# Editing a minibinder against TusD

The binder covers a surface of the sulfurtransferase TusD where the edge of a β-strand runs beside a helix. It is a 64-residue minibinder with strands and helices of its own. Nothing described here has been made or tested: structures and binding effects alike are predictions.

Target sequence: MSALKYCLLVTGPAYGTQQASSAYQFAQAVVGAGHHLVSIFFYREGVLNANQLTAPASDEFDLVRAWQQLAAEQAVTLNVCVAAALRRGITDQHEAEQLNLAAANLQPGFTLSGLGALAEATLTCDRMVQF

Starting binder: GIWIVIDFDEDDVEIELYKDDGELSKEDLEEIYEILKELSKKDGDYSAFLQIIDFLEEKLKELQ

Co-folded model of the target and the binder:
């Protein structure tokens, strides 16, 4: 079996659709199959997966923290579209200071990035899977 | 590389496949098909992946 480079593009929010939960299940399966999961790019509503202030009910899967754990355990880069995030009220400390926003709420393990990171992933990975 | 788009619509999942160079082949899809088959064997709700598996099975029948 030859290991392939996988990248994911997630366009759905953490809750309310099957997009992000399916992406997470697939990410675990890619790693379990011995492939290299290089990066995940969160775009459009997908940026909501990186909102630290997400507090699911005790009987719900905590997808936001699950992404953080995946990145830590598997060295997966979690890229969040900066423009899509800021439009939806998600920011890191740096952007919050530059824009005079009240606080930062990007979940640890995620990085605000431009669409250039997605373009680079598309050109270098063996498989891009979009959710 | 190959780009696989999984488009979620309420009750259905639609799949689009794009390849940069050349025609899509059986070998291009066999590994992801096997990944999804293994995923579907685990405990949990993998209903969305069953539709993707069905699509890939039909596509594999069409390819060389």
């Amino acid at each position: 079996m030859s290991a392939l480079k996988y990248c994911l593009l997630v366009t759905g929010p953490a809750y309310g659709t099957q997009q992000a939960s399916s992406a997470y299940q697939f990410a675990q399966a890619v790693v379990g199959a011995g492939h290299h999961l290089v990066s995940i790019f969160f775009y459009r509503e997908g940026v909501l997966n990186a909102n630290q202030l997400t507090a699911p009910a005790s009987d719900e899967f905590d997808l936001v923290r699950a992404w953080q754990q995946l990145a830590a355990e598997q060295a997966v880069t979690l890229n969040v579209c900066v423009a899509a995030a800021l439009r939806r009220g998600i920011t890191d400390q740096h952007e919050a200071e530059q824009l005079n926003l009240a606080a930062a709420n990007l979940q640890p393990g995620f990085t605000l990035s431009g669409l250039g990171a997605l373009a680079e992933a598309t050109l270098t990975c063996d498989r891009m899977v979009q959710f | 590389g190959i780009w696989i788009v999984i488009d979620f619509d309420e009750d259905d999942v639609e799949i689009e496949l794009y390849k940069d160079d050349g025609e899509l082949s059986k070998e291009d899809l066999e590994e992801i098909y096997e990944i999804l088959k293994e995923l579907s064997k685990k405990d949990g709700d993998y209903s969305a992946f069953l539709q993707i598996i069905d699509f890939l099975e039909e596509k594999l029948k069409e390819l060389q």

At the outset, the binder's first strand forms backbone hydrogen bonds with target Asp126, Met128 and Gln130. Its helices lie against the target helix around Ser22, Gln25, Phe26 and Ala29. Each mutant is built from the best design so far and compared with it.

## 1. p.Phe8Trp/p.Asp28Gly

For p.Phe8Trp/p.Asp28Gly, predicted binding to the target is far lower. Beforehand, binder Phe8 rests against target Gln18, Gln19, Ser22 and Phe131, and binder Asp28 has a backbone hydrogen bond to target Arg127. The mutant cannot be placed reliably, so its contacts are unknown. Tryptophan may be too bulky, or glycine may loosen the binder's first helix, but the effects cannot be separated. Both edits are dropped.

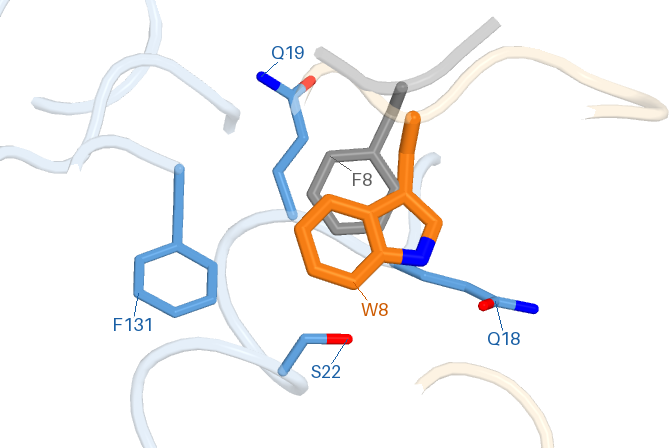
Close-up of p.Phe8Trp, with the old side chain in gray, the new one in orange, and target Gln18, Gln19, Ser22 and Phe131 in blue. These views use one predicted model apiece and draw its polar contacts as dashes; some don't hold up in repeat predictions, and the text doesn't count them.

## 2. p.Trp3Val

Looking at p.Trp3Val, the computed verdict on binding is unfavorable. Binder Trp3, in the first strand, spans target Thr122, Met128 and Gln130 and hydrogen-bonds to the last. Valine retains only the contact with Met128. It suits a strand, but probably lacks the reach and the polar group that this site rewards. Tryptophan stays.

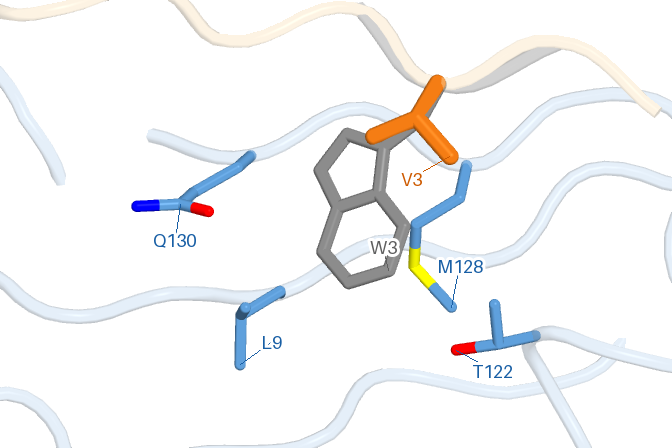
Close-up of p.Trp3Val with target Leu9, Thr122, Met128 and Gln130.

## 3. p.Lys42Leu/p.Phe49Tyr

The pair p.Lys42Leu/p.Phe49Tyr gives a much better binder in the prediction. Binder Lys42, in a loop, has no lasting target contact, whereas leucine settles against target Gln28. In the second helix, binder Tyr49 keeps phenylalanine's contacts with target Ser22 and Phe26, gives up Gln25, and hydrogen-bonds to the Ser22 backbone. Elsewhere, binder Asp28 trades its backbone hydrogen bond to target Arg127 for a salt bridge.

Either the added nonpolar contact or the new hydroxyl could help, and this mutant cannot tell us which. Both edits are carried forward.

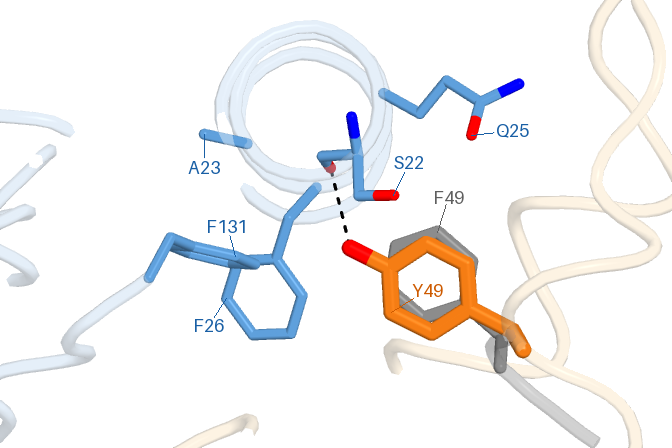
Close-up of p.Phe49Tyr with target Ser22, Ala23, Gln25, Phe26 and Phe131.

## 4. p.Trp3Tyr/p.Tyr46Ser

With p.Trp3Tyr/p.Tyr46Ser, modelled affinity is far lower than for the best design so far. Binder Tyr3 still meets target Met128 and hydrogen-bonds to Gln130, but misses Leu9 and Thr122, both of which tryptophan reaches in this design. In the binder loop, Ser46 loses tyrosine's faint contact with target Gln25. Both side chains shrink, so reduced coverage is a plausible cause, though the share of each is unclear. Neither is kept.

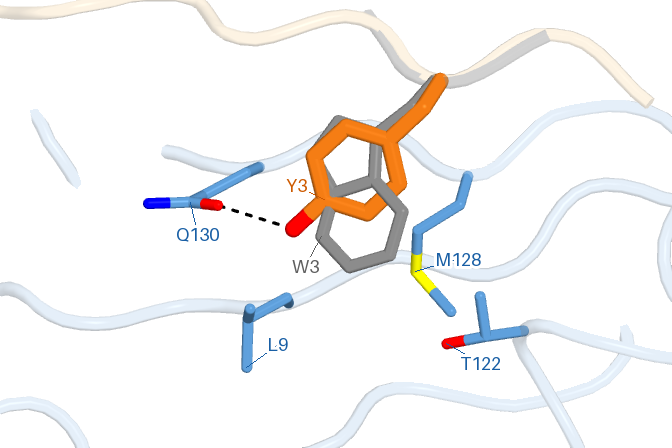
Close-up of p.Trp3Tyr with target Leu9, Thr122, Met128 and Gln130.

## 5. p.Ile6Leu

Against the best design so far, p.Ile6Leu is predicted to make a far poorer binder. Either residue touches target Phe26, Val129 and Phe131 and pairs with the Gln130 backbone. The difference appears further along the strand, where binder Phe8 gains target Phe131 but loses Gln18 and Gln19. Isoleucine branches close to the backbone, which favors strand geometry, and its shape may help hold this segment in place. It is retained.

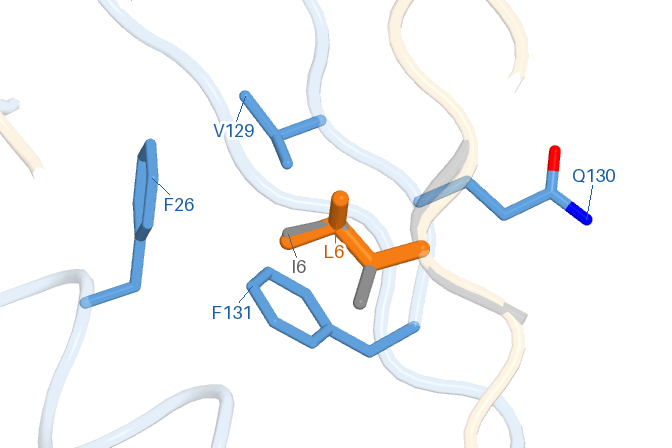
Close-up of p.Ile6Leu with target Phe26, Val129, Gln130 and Phe131.

## 6. p.Ile2Leu

As a result of p.Ile2Leu, expected affinity increases. At the start of the binder's first strand, leucine keeps isoleucine's backbone hydrogen bonds to target Asp126 and Met128 and its contact with Arg127. Binder Trp3 even loses touch with target Leu9, so the contacts do not explain the gain. The same swap can evidently fare differently at two places in one strand. This mutant becomes the best design so far.

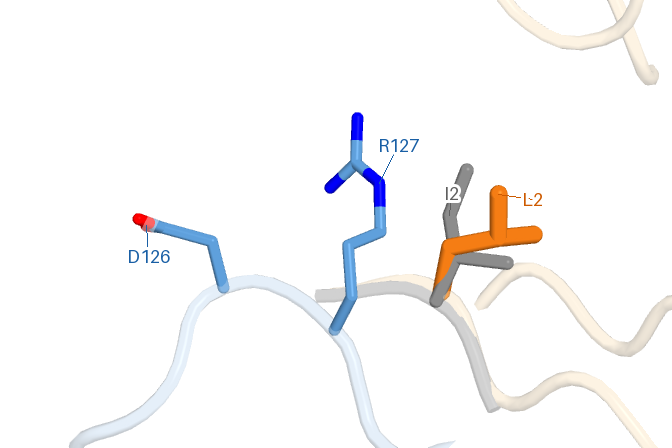
Close-up of p.Ile2Leu with target Asp126 and Arg127.

## 7. p.Tyr46Glu

For p.Tyr46Glu, computed binding is lower. Binder Tyr46 only grazes target Gln25, and glutamate grazes Gln18 instead. Other contacts rearrange: binder Ile6 leaves target Phe26 as binder Ile32 and Leu39 reach it, and binder Ile35 loses target Tyr6 and Ala29. The ring may help set how the binder sits, despite its slight direct contact. Tyrosine stays.

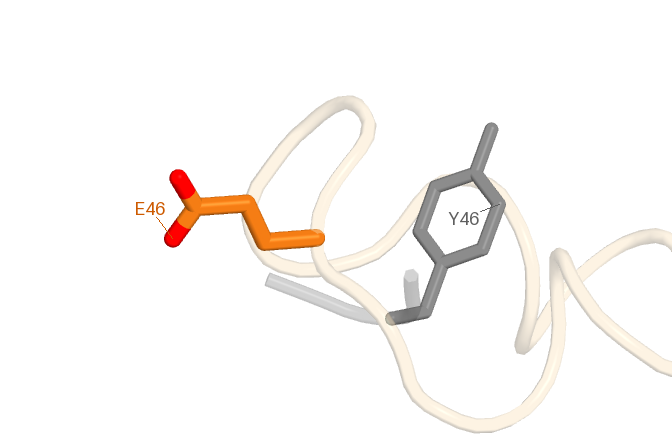
Close-up of p.Tyr46Glu, with the old binder laid onto the new pose and no target residue near enough to draw.

## 8. p.Tyr49Phe

For p.Tyr49Phe, the predicted verdict is favorable. Removing the hydroxyl costs the hydrogen bond to the target's Ser22 backbone, but the ring still meets Ser22 and Phe26 and now reaches Phe131. Binder Ile6 loses target Phe26 and Val129.

A plain nonpolar ring seems to suit this aromatic patch better, so a hydrogen bond is not automatically an asset. The reversal also suggests that p.Lys42Leu drives the gain in mutant 3, although that edit is not tried alone. Phe49 is carried forward.

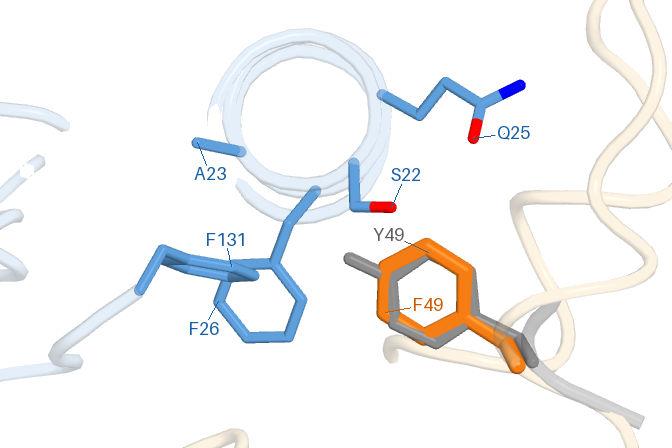
Close-up of p.Tyr49Phe with target Ser22, Ala23, Gln25, Phe26 and Phe131.

## 9. p.Glu62Lys

The edit p.Glu62Lys brings essentially no change in predicted binding. Near the end of the binder's second helix, neither residue engages the target, which is probably why reversing the charge matters little. The edit is not adopted.

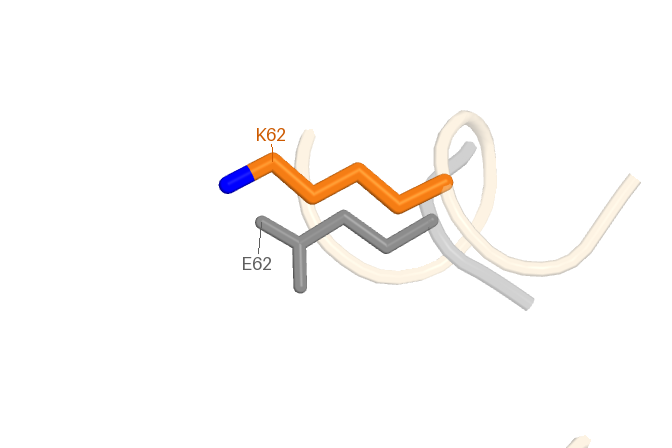
Close-up of p.Glu62Lys, with no target residue near enough to draw.

## 10. p.Glu14Tyr

With p.Glu14Tyr, modelled affinity is similar to that of the best design so far. Binder position 14 lies in the second strand, and the aromatic ring finds no more of a target partner than the acid does. Glutamate stays.

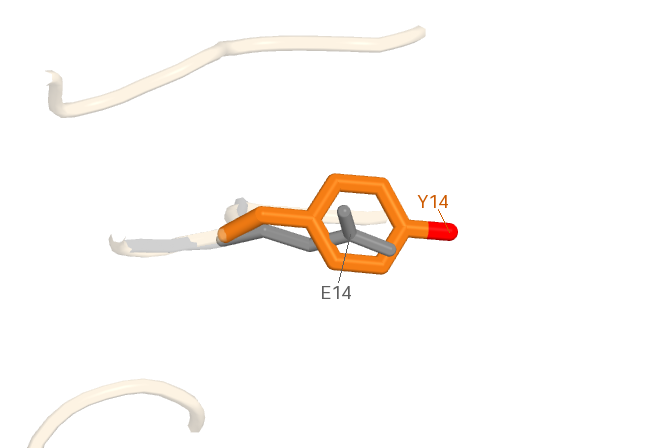
Close-up of p.Glu14Tyr, with no target residue within drawing range.

## 11. p.Asp12Tyr

Against the best design so far, p.Asp12Tyr is predicted to give a poorer binder. Neither side chain at this second-strand position holds a target contact, and binder Ile6 actually regains target Val129. The contacts leave the decline unexplained, though an effect on the binder's own fold is possible. Aspartate is retained.

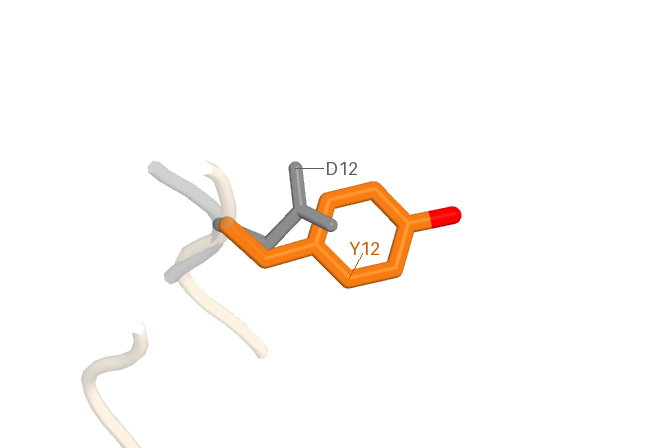
Close-up of p.Asp12Tyr, with no target residue close enough to show.

## 12. p.Glu14Tyr/p.Glu16Lys

After p.Glu14Tyr/p.Glu16Lys, expected affinity holds. The binder's second strand loses two negative charges and gains a positive one, but both positions stay clear of the target. The pair is set aside.

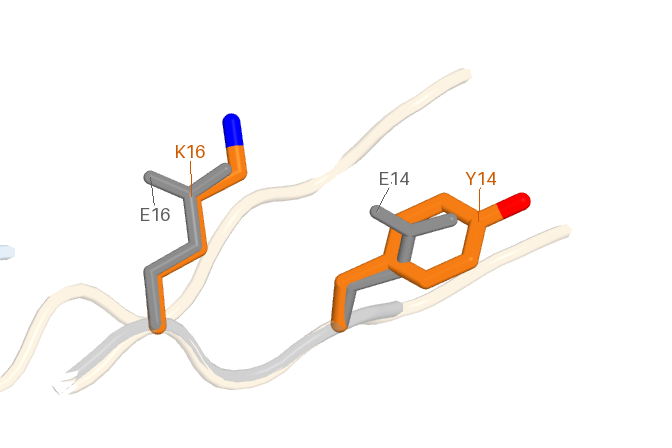
Close-up of p.Glu14Tyr/p.Glu16Lys, with no target residue near enough to draw.

## 13. p.Glu16Lys

For p.Glu16Lys alone, computed binding is steady. Like glutamate, lysine forms no lasting target contact. Together with mutants 10 and 12, this suggests that the two strand edits are individually neutral and do not simply cancel. Binder Glu16 stays.

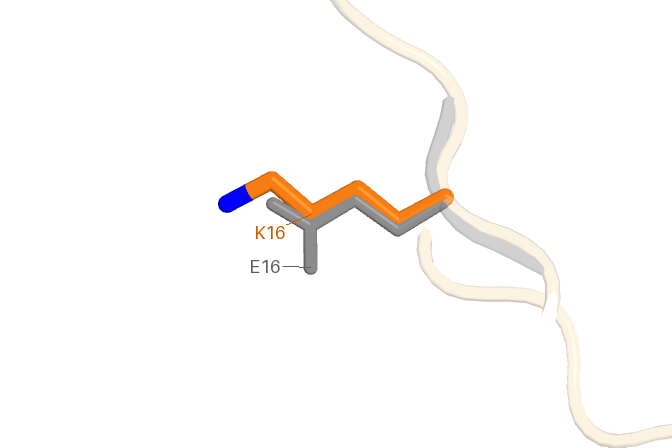
Close-up of p.Glu16Lys, with no target residue within drawing range.

## 14. p.Glu16Lys/p.Asp20Arg

Looking at p.Glu16Lys/p.Asp20Arg, the predicted verdict is neutral. Binder position 20 is in a loop and, like position 16, is off the interface before and after. Even a double charge reversal seems to count for little here. Neither edit is kept.

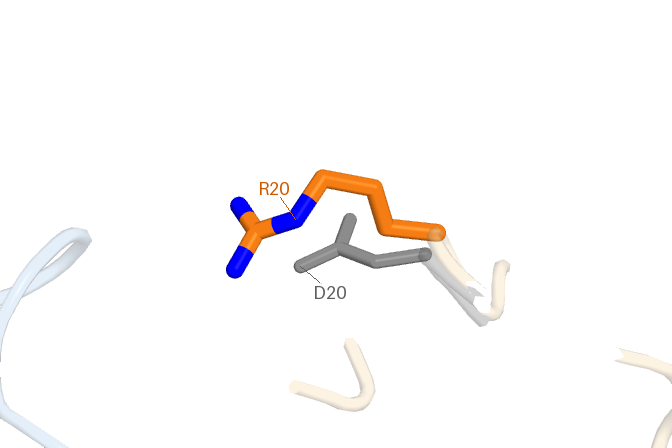
Close-up of p.Asp20Arg, with no target residue close enough to show.

## 15. p.Tyr46Ser

On its own, p.Tyr46Ser gives a worse binder in the prediction. The light touch on target Gln25 disappears, and the binder's first helix shifts its contacts: Glu38 loses target Ala29 and Gly32, while Ile35 exchanges target Val30 for Ala33. Since both serine and glutamate fall short, the tyrosine ring may support the binding arrangement indirectly. The result also suggests that this edit contributes to the decline in mutant 4. Tyrosine stays.

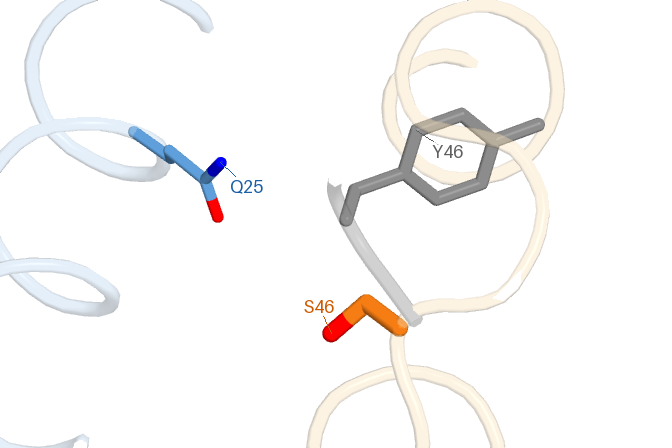
Close-up of p.Tyr46Ser with target Gln25.

## 16. p.Ile6Phe/p.Ile35Trp

With p.Ile6Phe/p.Ile35Trp, modelled affinity is far below that of the best design so far. Binder Phe6 keeps the strand pairing and the contact with target Phe131, and adds Val129. In the first helix, binder Ile35 nestles among target Tyr6, Phe26, Ala29, Val30 and His35. Tryptophan hydrogen-bonds to Tyr6 and still meets Phe26, but loses the rest. Binder Glu31, Leu36 and Glu38 also shed contacts.

The larger rings may disturb a close fit, though neither can be blamed alone. Both edits are dropped.

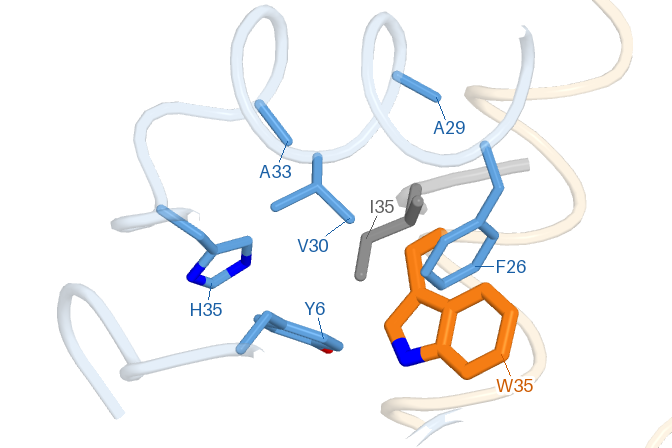
Close-up of p.Ile35Trp with target Tyr6, Phe26, Ala29, Val30, Ala33 and His35.

## 17. p.Phe49Asn

Against the best design so far, p.Phe49Asn is predicted to make a far poorer binder. Asparagine hydrogen-bonds to target Gln25 but gives up the ring's contacts with Ser22, Phe26 and Phe131. Binder Leu42 also moves from target Gln28 to Gln25. As with tyrosine, a hydrogen bond appears not to compensate for a poorer match to the aromatic patch. Phenylalanine stays.

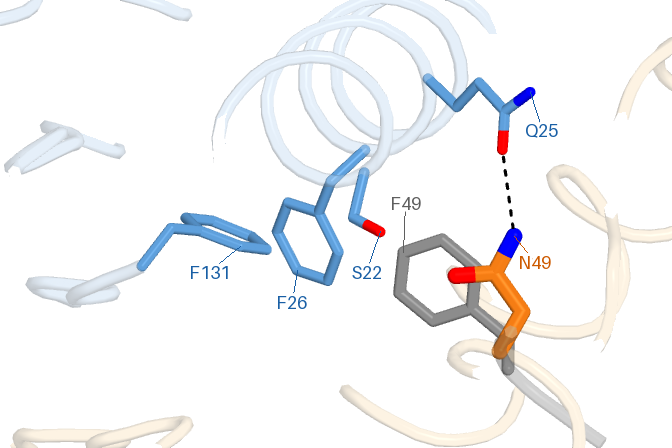
Close-up of p.Phe49Asn with target Ser22, Gln25, Phe26 and Phe131.

## What this target wants from a binder

The best design overall is mutant 8, which differs from the start by p.Ile2Leu/p.Lys42Leu. It is predicted to bind far better than the starting binder, and its interface is modelled with confidence.

Final binder: GLWIVIDFDEDDVEIELYKDDGELSKEDLEEIYEILKELSKLDGDYSAFLQIIDFLEEKLKELQ

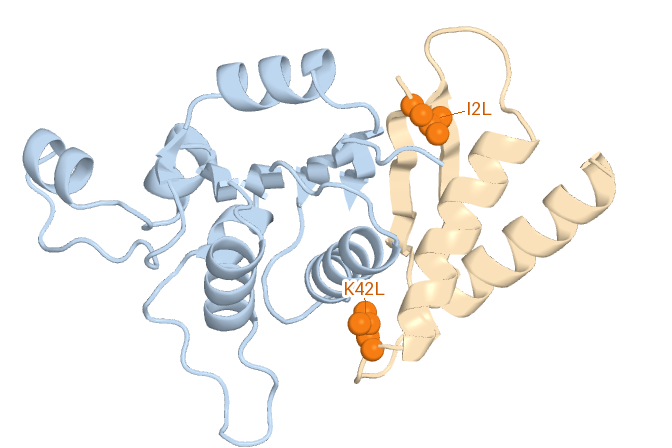
The whole final complex, with the target in pale blue, the binder in pale orange, and side chains that differ from the start as orange spheres.

The predictions favor a binder strand whose positions 2, 4 and 6 pair with the backbone of target Asp126, Met128 and Gln130. Along it, they prefer leucine at 2, a broad tryptophan at 3 over target Thr122 and Met128, and β-branched isoleucine at 6 beside target Phe131. Binder Phe8 covers target Gln18, Gln19 and Ser22, though it is never varied alone.

Against the target helix, they favor a nonpolar ring at binder position 49, between target Phe26 and Phe131, and probably leucine at 42 against target Gln28. Tyrosine is preferred at 46 despite its marginal contact. The favored design also keeps aliphatic Ile35, Leu36 and Leu39 on this helix, with its acidic Asp28 and Glu31 forming salt bridges to target Arg127.

The predictions argue against shrinking binder Trp3 or Tyr46, reshaping Ile6, enlarging positions 6 and 35 together, putting tyrosine at 12, or trading the aromatic fit at 49 for a hydrogen bond. The edits tried at binder positions 14, 16, 20 and 62, away from the target, offer no predicted gain.